Scientist: The surface in question is on a bacterial gamma-glutamylcyclotransferase, where a helix and several neighbouring loops form the patch a minibinder is to cover.

The target's sequence is: MPTTTIFFYGLFMDQALLTGKGFSPEYVGPAVLPDYHIHIGNRATLVRSPSSKTYGIAMRLRDEEALDLYAEPSVSDYAAEDVRIELLETGELVAAVCYNLPADGGLEGTNPVYAMRLAELVTALGFEASYAREIAAFGGAIGPRT

The starting binder, 87 residues long, is: SEALEELREAAERMGFDEFMRYVLEVRDKYGLSDEEIYELLKEVAETSGIMEPFDVNMFKSAEAAVEFLRAYKAGDYERALRIYRGE

The predicted pose of the binder on its target:
Amino acid sequence: MPTTTIFFYGLFMDQALLTGKGFSPEYVGPAVLPDYHIHIGNRATLVRSPSSKTYGIAMRLRDEEALDLYAEPSVSDYAAEDVRIELLETGELVAAVCYNLPADGGLEGTNPVYAMRLAELVTALGFEASYAREIAAFGGAIGPRT
Amino acid sequence: SEALEELREAAERMGFDEFMRYVLEVRDKYGLSDEEIYELLKEVAETSGIMEPFDVNMFKSAEAAVEFLRAYKAGDYERALRIYRGE
Repeated sequence: MPTTTIFFYGLFMDQALLTGKGFSPEYVGPAVLPDYHIHIGNRATLVRSPSSKTYGIAMRLRDEEALDLYAEPSVSDYAAEDVRIELLETGELVAAVCYNLPADGGLEGTNPVYAMRLAELVTALGFEASYAREIAAFGGAIGPRT
Repeated sequence: SEALEELREAAERMGFDEFMRYVLEVRDKYGLSDEEIYELLKEVAETSGIMEPFDVNMFKSAEAAVEFLRAYKAGDYERALRIYRGE
């Protein structure tokens, strides 16, 4: 069956969420996408940003599974974008797909609980602490932090 | 119900932050119990992605869901997340 390598950068990096939805992802590994910056408004997306990087988890899904996953209401307006990622465990450059919001509306709002939950996930996955802090900053309370 | 339709319309117009602050206002407007507002929130989550990938069914009780919403409205996001995790 045809498969797609997907670079997950949001809460779907937690493979248990995908298996809980009935999907059978094949784990590929932790990866980095250069020149993209994560933004967390109402929902998470990537924005091209020179010299930035985004960490994620690469997984393989069957093409029909990827279609079903991104037919869900919370992510049905995400669009596939072809990218090249570096697998952190091997240094291998791999063609992958990530799903991003359209540029004109994808950056609005805030979701502090999502940002905090994602920061905890990236910490648990072993990504560097500075990345987790960058993510947590999107949940920036109006009052003092740190 | 009128409360459900109000929440659904809000979920389509508002972002996550604004919607989560609004839920308890609807509860109070219609005089709903914790159980009633939690059931409505679950119905909205079924037809809107506003809380995905949060699983609204992870709350241990309707009281926990309401305490999450109260913490969120107060800006206490660490407490809100602890409640979601059942801590």

Colleague: Every structure and binding effect I describe is predicted by computation, and none is measured in a laboratory. The starting binder has no reliable placement on the target. Each variant is made from, and compared with, the best design so far, which I call the working design.

Scientist: What does Glu78Lys do to the binder's affinity for the target?

Colleague: Nothing meaningful; predicted affinity holds steady. The new lysine, in the binder's fifth helix, rests against target Met116, but that brings no clear advantage, so the working design keeps its glutamate.

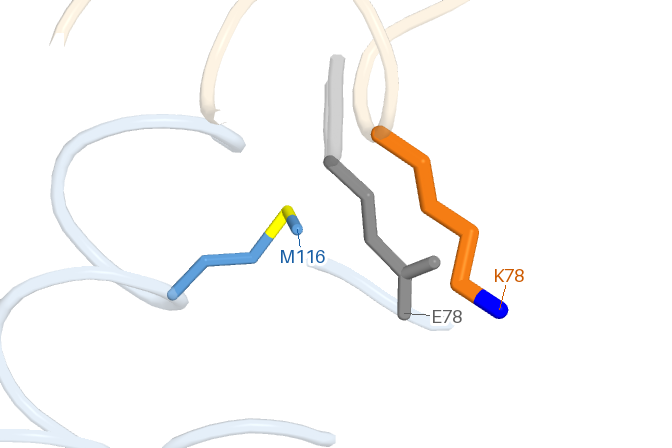
Glu78Lys beside target Met116, with the old side chain gray, the new one orange and the target residue blue. Each close-up shows one of several predicted models, with close polar atoms joined by dashes; some don't hold up in repeat predictions, and the text doesn't count them.

Scientist: Tell me whether Phe16Leu affects how the binder binds the target.

Colleague: It seems to: predicted binding weakens. The substitution trades an aromatic ring in the second helix for a smaller, branched side chain. Neither version docks convincingly, so contacts can't explain the loss.

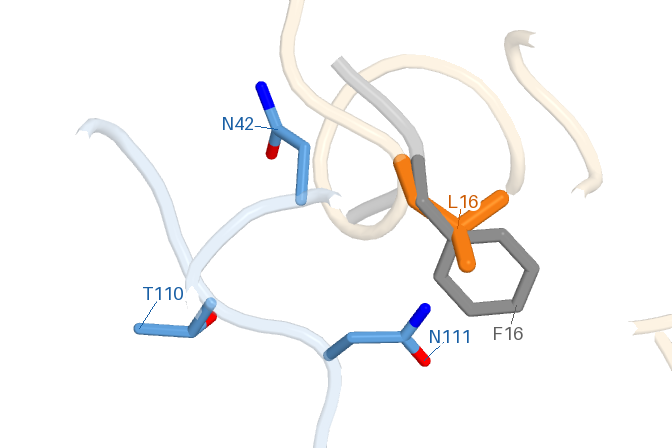
Phe16Leu with target Asn42, Thr110 and Asn111.

Scientist: What does Phe16Asn do to binding?

Colleague: It weakens modelled binding too. Asparagine is small and polar, and the placement stays uncertain. Since a polar and a nonpolar replacement both lose ground, the ring itself may matter.

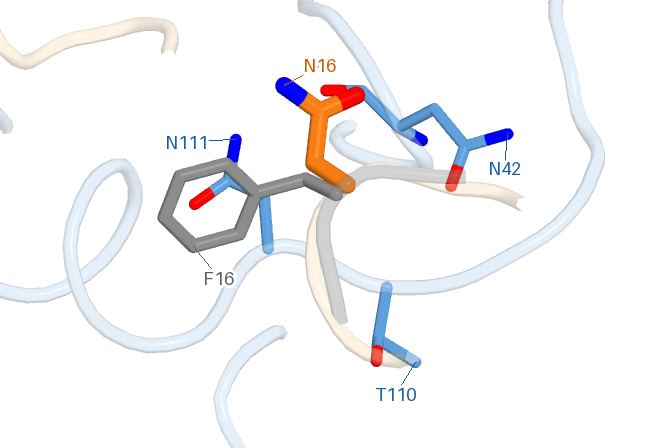
Phe16Asn with target Asn42, Thr110 and Asn111.

Scientist: What does Phe68Tyr do to affinity?

Colleague: Computed affinity stays about the same. Tyrosine adds a hydroxyl to a ring in the fourth helix, and the binder has no settled position with or without it.

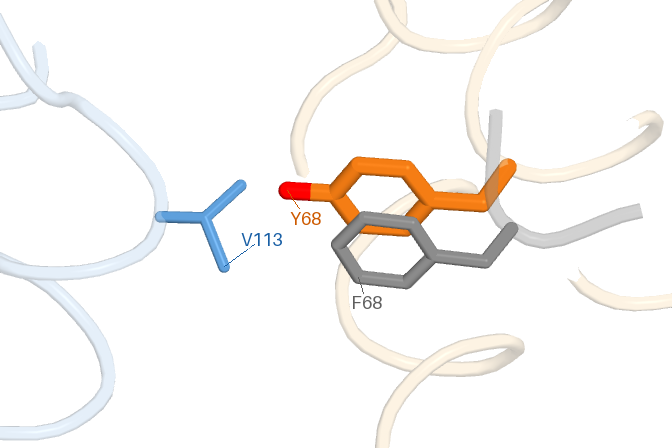
Phe68Tyr with target Val113.

Scientist: Tell me whether Phe54Tyr/Arg85Gly affects binding.

Colleague: It appears to: binding is predicted to weaken. A loop ring gains a hydroxyl, while the fifth helix swaps a charged residue for glycine, which generally destabilizes helices. With no trustworthy placement and two simultaneous changes, I can't assign the blame. The starting sequence remains the working design.

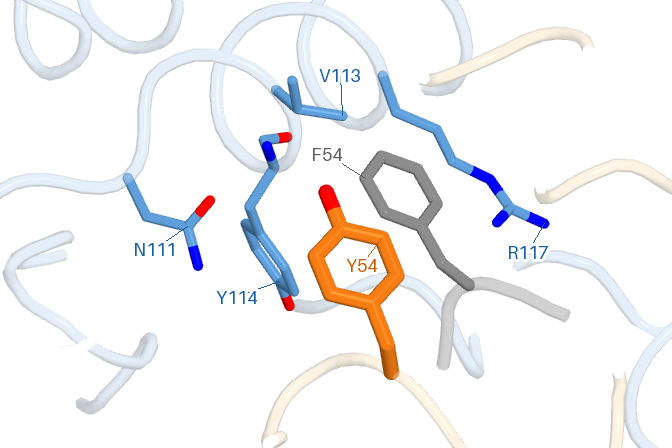
Phe54Tyr with target Asn111, Val113, Tyr114 and Arg117.

Scientist: What does Phe54Leu do to binding?

Colleague: It greatly strengthens predicted binding, and this variant becomes the working design. The binder now takes up a definite position, although Leu54, in its loop, only grazes target Val113. So light a contact hardly explains so large a gain. Perhaps the bulkier ring keeps the loop from settling against the target helix, while leucine fits and stays hydrophobic.

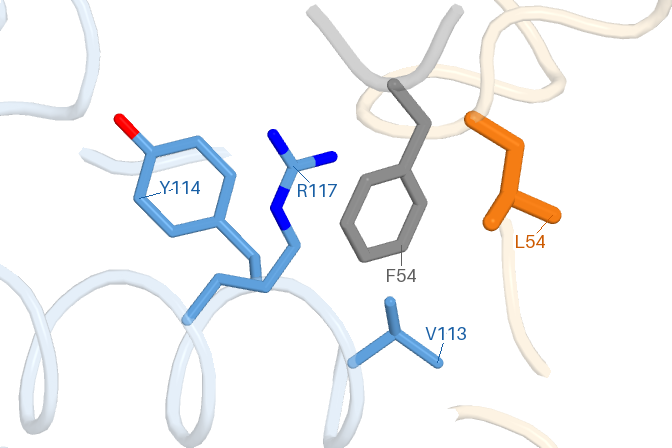
Phe54Leu with target Val113, Tyr114 and Arg117.

Scientist: What does Ile50Ala/Glu52Leu do to the binder's affinity?

Colleague: It lowers the expected affinity, so neither substitution is kept. Both lie in that same loop. Position 50 has no lasting contact with the target either way, and Leu52, like the glutamate, lies against target Ser74 and makes a backbone hydrogen bond to target Asn111. These unchanged contacts don't reveal why the pair does worse.

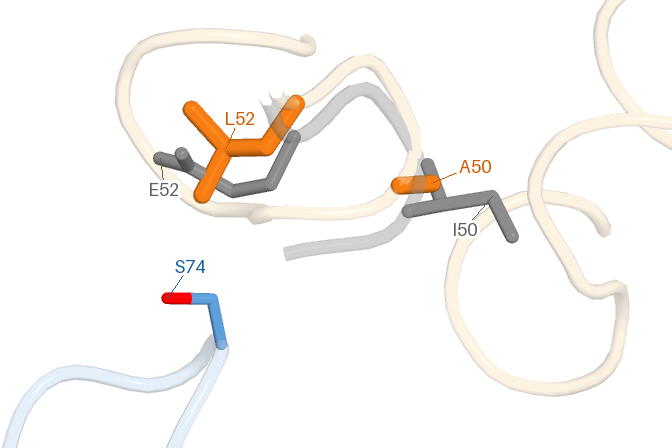
Ile50Ala/Glu52Leu with target Ser74.

Scientist: Tell me whether Tyr72Phe changes how the binder binds.

Colleague: It seems to: modelled binding weakens sharply. Tyr72, in the binder's fourth helix, sits against target Val113, and with phenylalanine the binder no longer docks reliably. Only the hydroxyl is removed, so I infer that it helps hold the interface or the binder's own fold, though I can point to no hydrogen bond with the target.

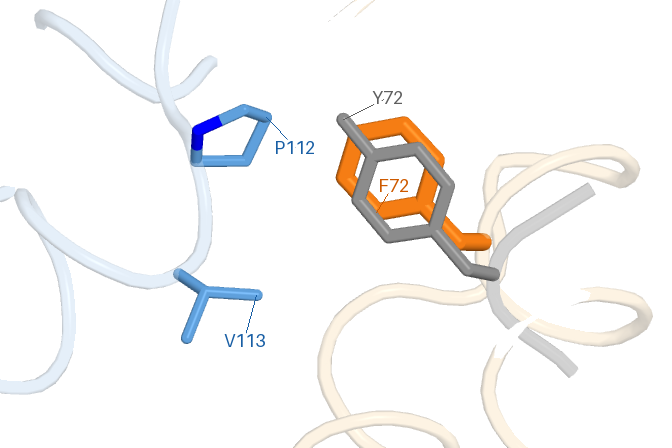
Tyr72Phe with target Pro112 and Val113.

Scientist: What does Glu5Arg/Pro53Gly do to binding?

Colleague: It strengthens computed binding, and both substitutions join the working design. Position 5, in the first helix, has no consistent target contact before or after. In the loop, Pro53 presses against target Leu11, Val113, Tyr114 and Arg117; glycine gives up that packing but keeps the backbone hydrogen bond to Arg117. Meanwhile, binder Phe16 gains a backbone hydrogen bond to target Asn42, and binder Glu52 comes to lie against target Arg43 and Tyr114. A more flexible loop may let other residues seat better, but neither substitution is tested alone.

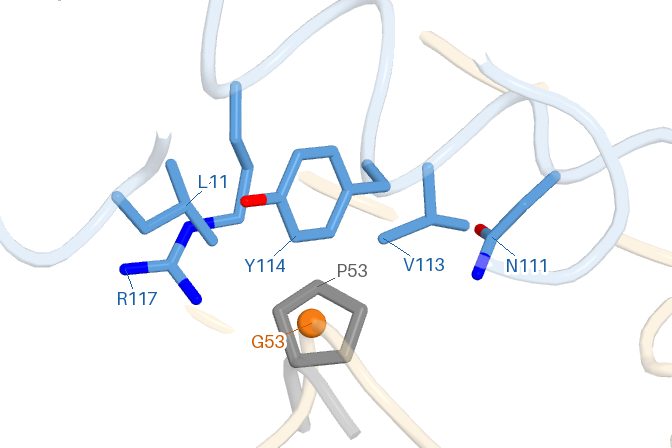
Pro53Gly with target Leu11, Asn111, Val113, Tyr114 and Arg117.

Scientist: What does Tyr84Glu do to affinity for the target?

Colleague: It lowers predicted affinity a great deal. Tyr84, in the fifth helix, only brushes target Arg117, whereas glutamate forms a salt bridge with it, and some new packing appears elsewhere. However, binder Asp17 loses target Thr110, and binder Glu52 loses both its contact with target Arg43 and its backbone hydrogen bond to target Asn111. The charge pair seems to come at the price of shifting the rest of the interface, and the tyrosine stays.

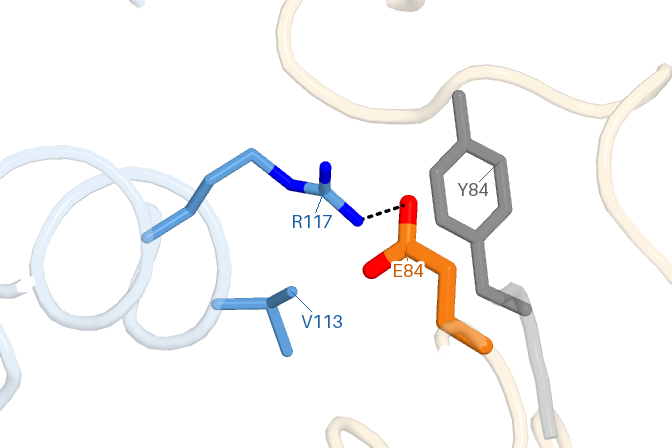
Tyr84Glu with target Val113 and Arg117.

Scientist: Tell me whether Phe16Tyr/Ser48Leu affects binding.

Colleague: It appears to: binding is expected to be much weaker. Binder Phe16 lies across target Asn111, Pro112 and Val113. Tyrosine keeps the backbone hydrogen bond to target Asn42 but leans on Asn42 and Asn111, leaving the nonpolar proline and valine. The binder's Asp17 contact with Thr110 and its Glu52 bond to Asn111 disappear again. Loop position 48 just skims target Pro73 either way, so I suspect the added hydroxyl, though the pair doesn't isolate it.

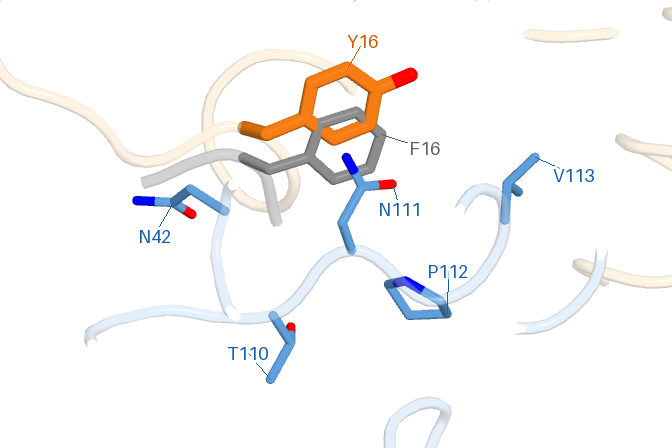
Phe16Tyr with target Asn42, Thr110, Asn111, Pro112 and Val113.

Scientist: What does Phe16Ile do to binding?

Colleague: It weakens modelled binding severely. Isoleucine retains the backbone bond to target Asn42 and the contact with Asn111, but misses Pro112 and Val113. Binder Tyr77 picks up Val113 as binder Leu54 lets go of it, and the same Asp17 and Glu52 links are lost. A short, branched side chain probably can't span the surface that the flat ring covers.

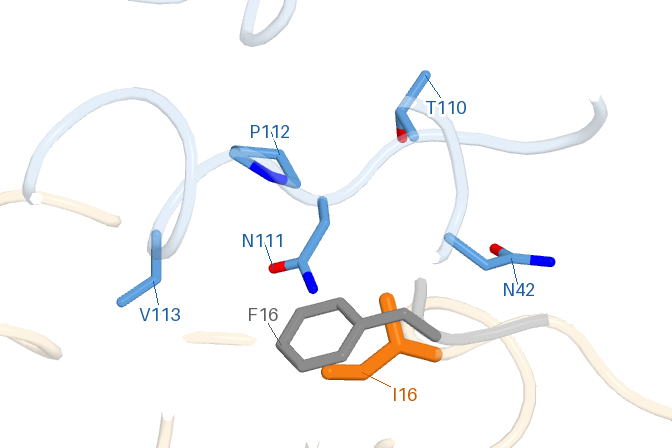
Phe16Ile with target Asn42, Thr110, Asn111, Pro112 and Val113.

Scientist: What does Phe16Leu do to affinity in the present working design?

Colleague: Computed affinity falls steeply. Where phenylalanine holds target Asn111, Pro112 and Val113, leucine leaves the binder without a dependable placement. Hydrophobicity alone is apparently not enough here, and Phe16 stays.

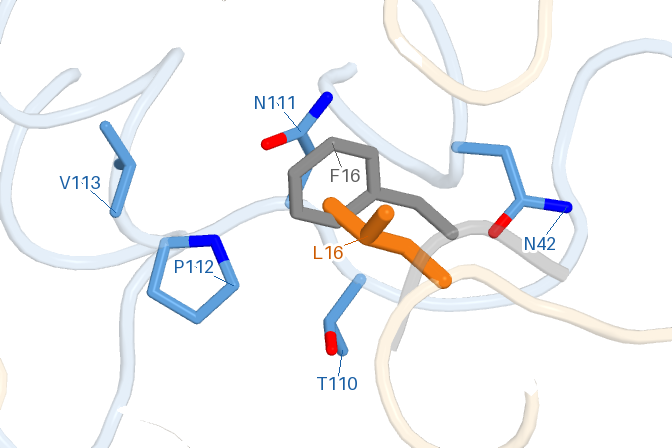
Phe16Leu with target Asn42, Thr110, Asn111, Pro112 and Val113.

Scientist: Tell me whether Tyr84Leu affects how the binder binds.

Colleague: It doesn't appear to; predicted binding is about level. Leucine lightly touches target Arg117, as tyrosine does, and also grazes target Val113, where binder Phe68 gains a contact and binder Leu54 loses one. Position 84 seems to tolerate a nonpolar replacement far better than a negative charge. The working design is unchanged.

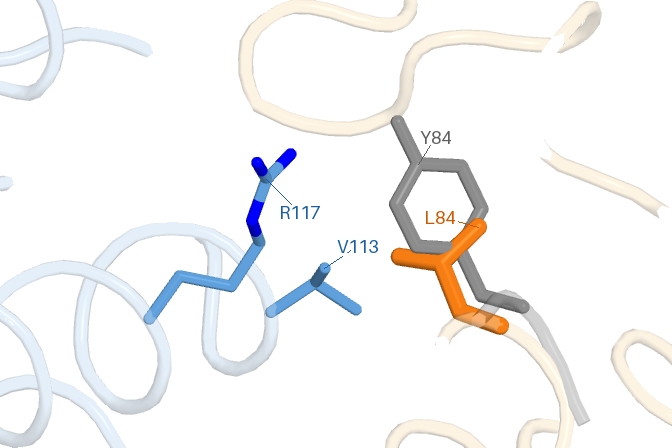
Tyr84Leu with target Val113 and Arg117.

Scientist: What does Asp17Asn do to binding?

Colleague: It greatly weakens expected binding. Asp17, in the second helix, rests on target Thr110, and the neutral amide hydrogen-bonds to that residue instead. Despite some added packing elsewhere, binder Phe16 slips off target Val113, and binder Glu52 loses target Tyr114 and its backbone bond to Asn111. The new hydrogen bond seemingly can't repay those losses, so the aspartate is kept.

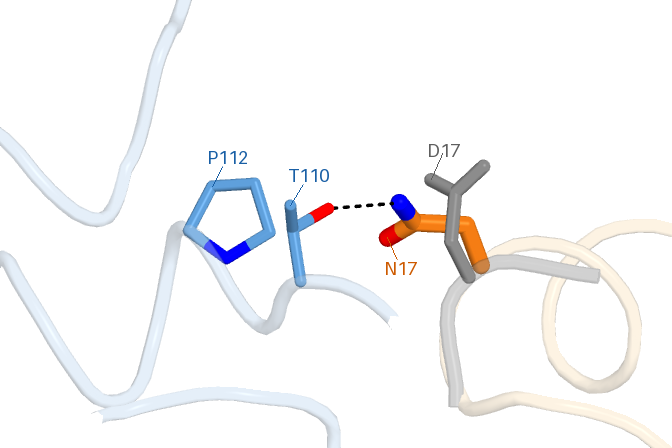
Asp17Asn with target Thr110 and Pro112.

Scientist: What does Glu52Gln do to the binder's affinity for the target?

Colleague: It raises predicted affinity, and the substitution is kept. Glutamine preserves this loop position's packing against target Arg43 and Tyr114 and its backbone bond to Asn111. It adds packing against target Ser74 and hydrogen bonds to target Tyr78 and the backbones of Ala44 and Ser74. An amide can donate hydrogen bonds as well as accept them, which probably suits this pocket better than a carboxylate that only accepts.

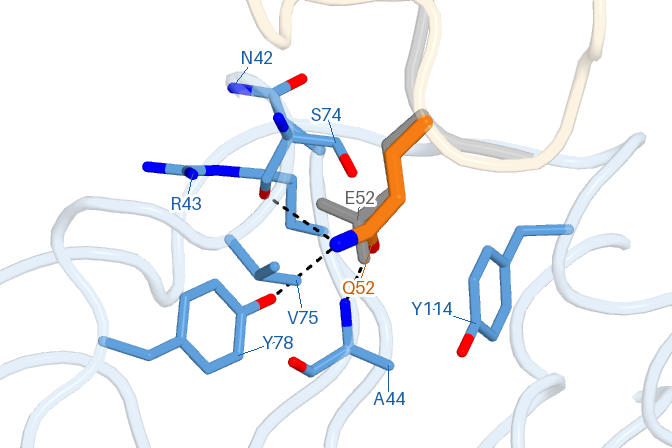
Glu52Gln with target Arg43, Ala44, Ser74, Tyr78, Tyr114 and their neighbours.

Scientist: Which design comes out best overall?

Colleague: The one carrying Glu5Arg/Glu52Gln/Pro53Gly/Phe54Leu. It has a confidently modelled interface and is predicted to bind far better than the start.

Its sequence is: SEALRELREAAERMGFDEFMRYVLEVRDKYGLSDEEIYELLKEVAETSGIMQGLDVNMFKSAEAAVEFLRAYKAGDYERALRIYRGE

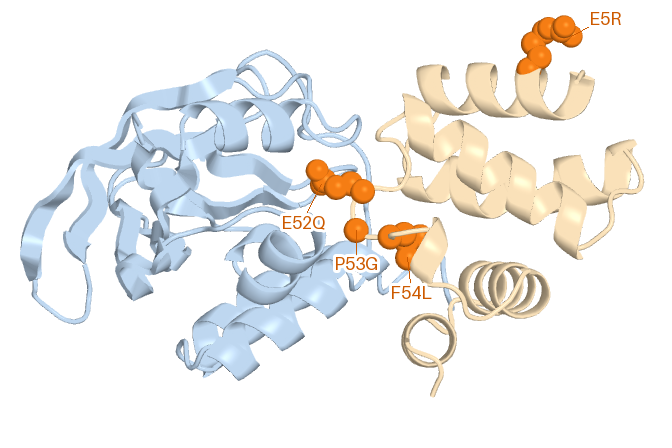
The whole final complex, with the target pale blue, the binder pale orange and the side chains that differ from the start as orange spheres.

Scientist: So what does this target want from a binder?

Colleague: The predictions favor covering the nonpolar face of the target helix. Binder Phe16 and Tyr72 lie on target Pro112 and Val113, while binder Tyr77, Glu78 and Leu81 gather around target Met116. Further along, binder Leu81 and Tyr84 meet target Arg117, and binder Arg85 forms a salt bridge with target Glu120.

In the binder's loop, they favor an amide at 52 to bond with the target's polar pocket, and leucine rather than an aromatic ring at 54. Glycine at 53 keeps a backbone bond to target Arg117, though its benefit is seen only alongside Glu5Arg.

They argue against replacing Phe16, removing the hydroxyl of Tyr72, turning Asp17 into an amide or putting glutamate at 84, where tyrosine or leucine serves. In these models, a new salt bridge or hydrogen bond is a poor trade when the binder's hold on target Thr110 and Asn111 is disturbed along with it.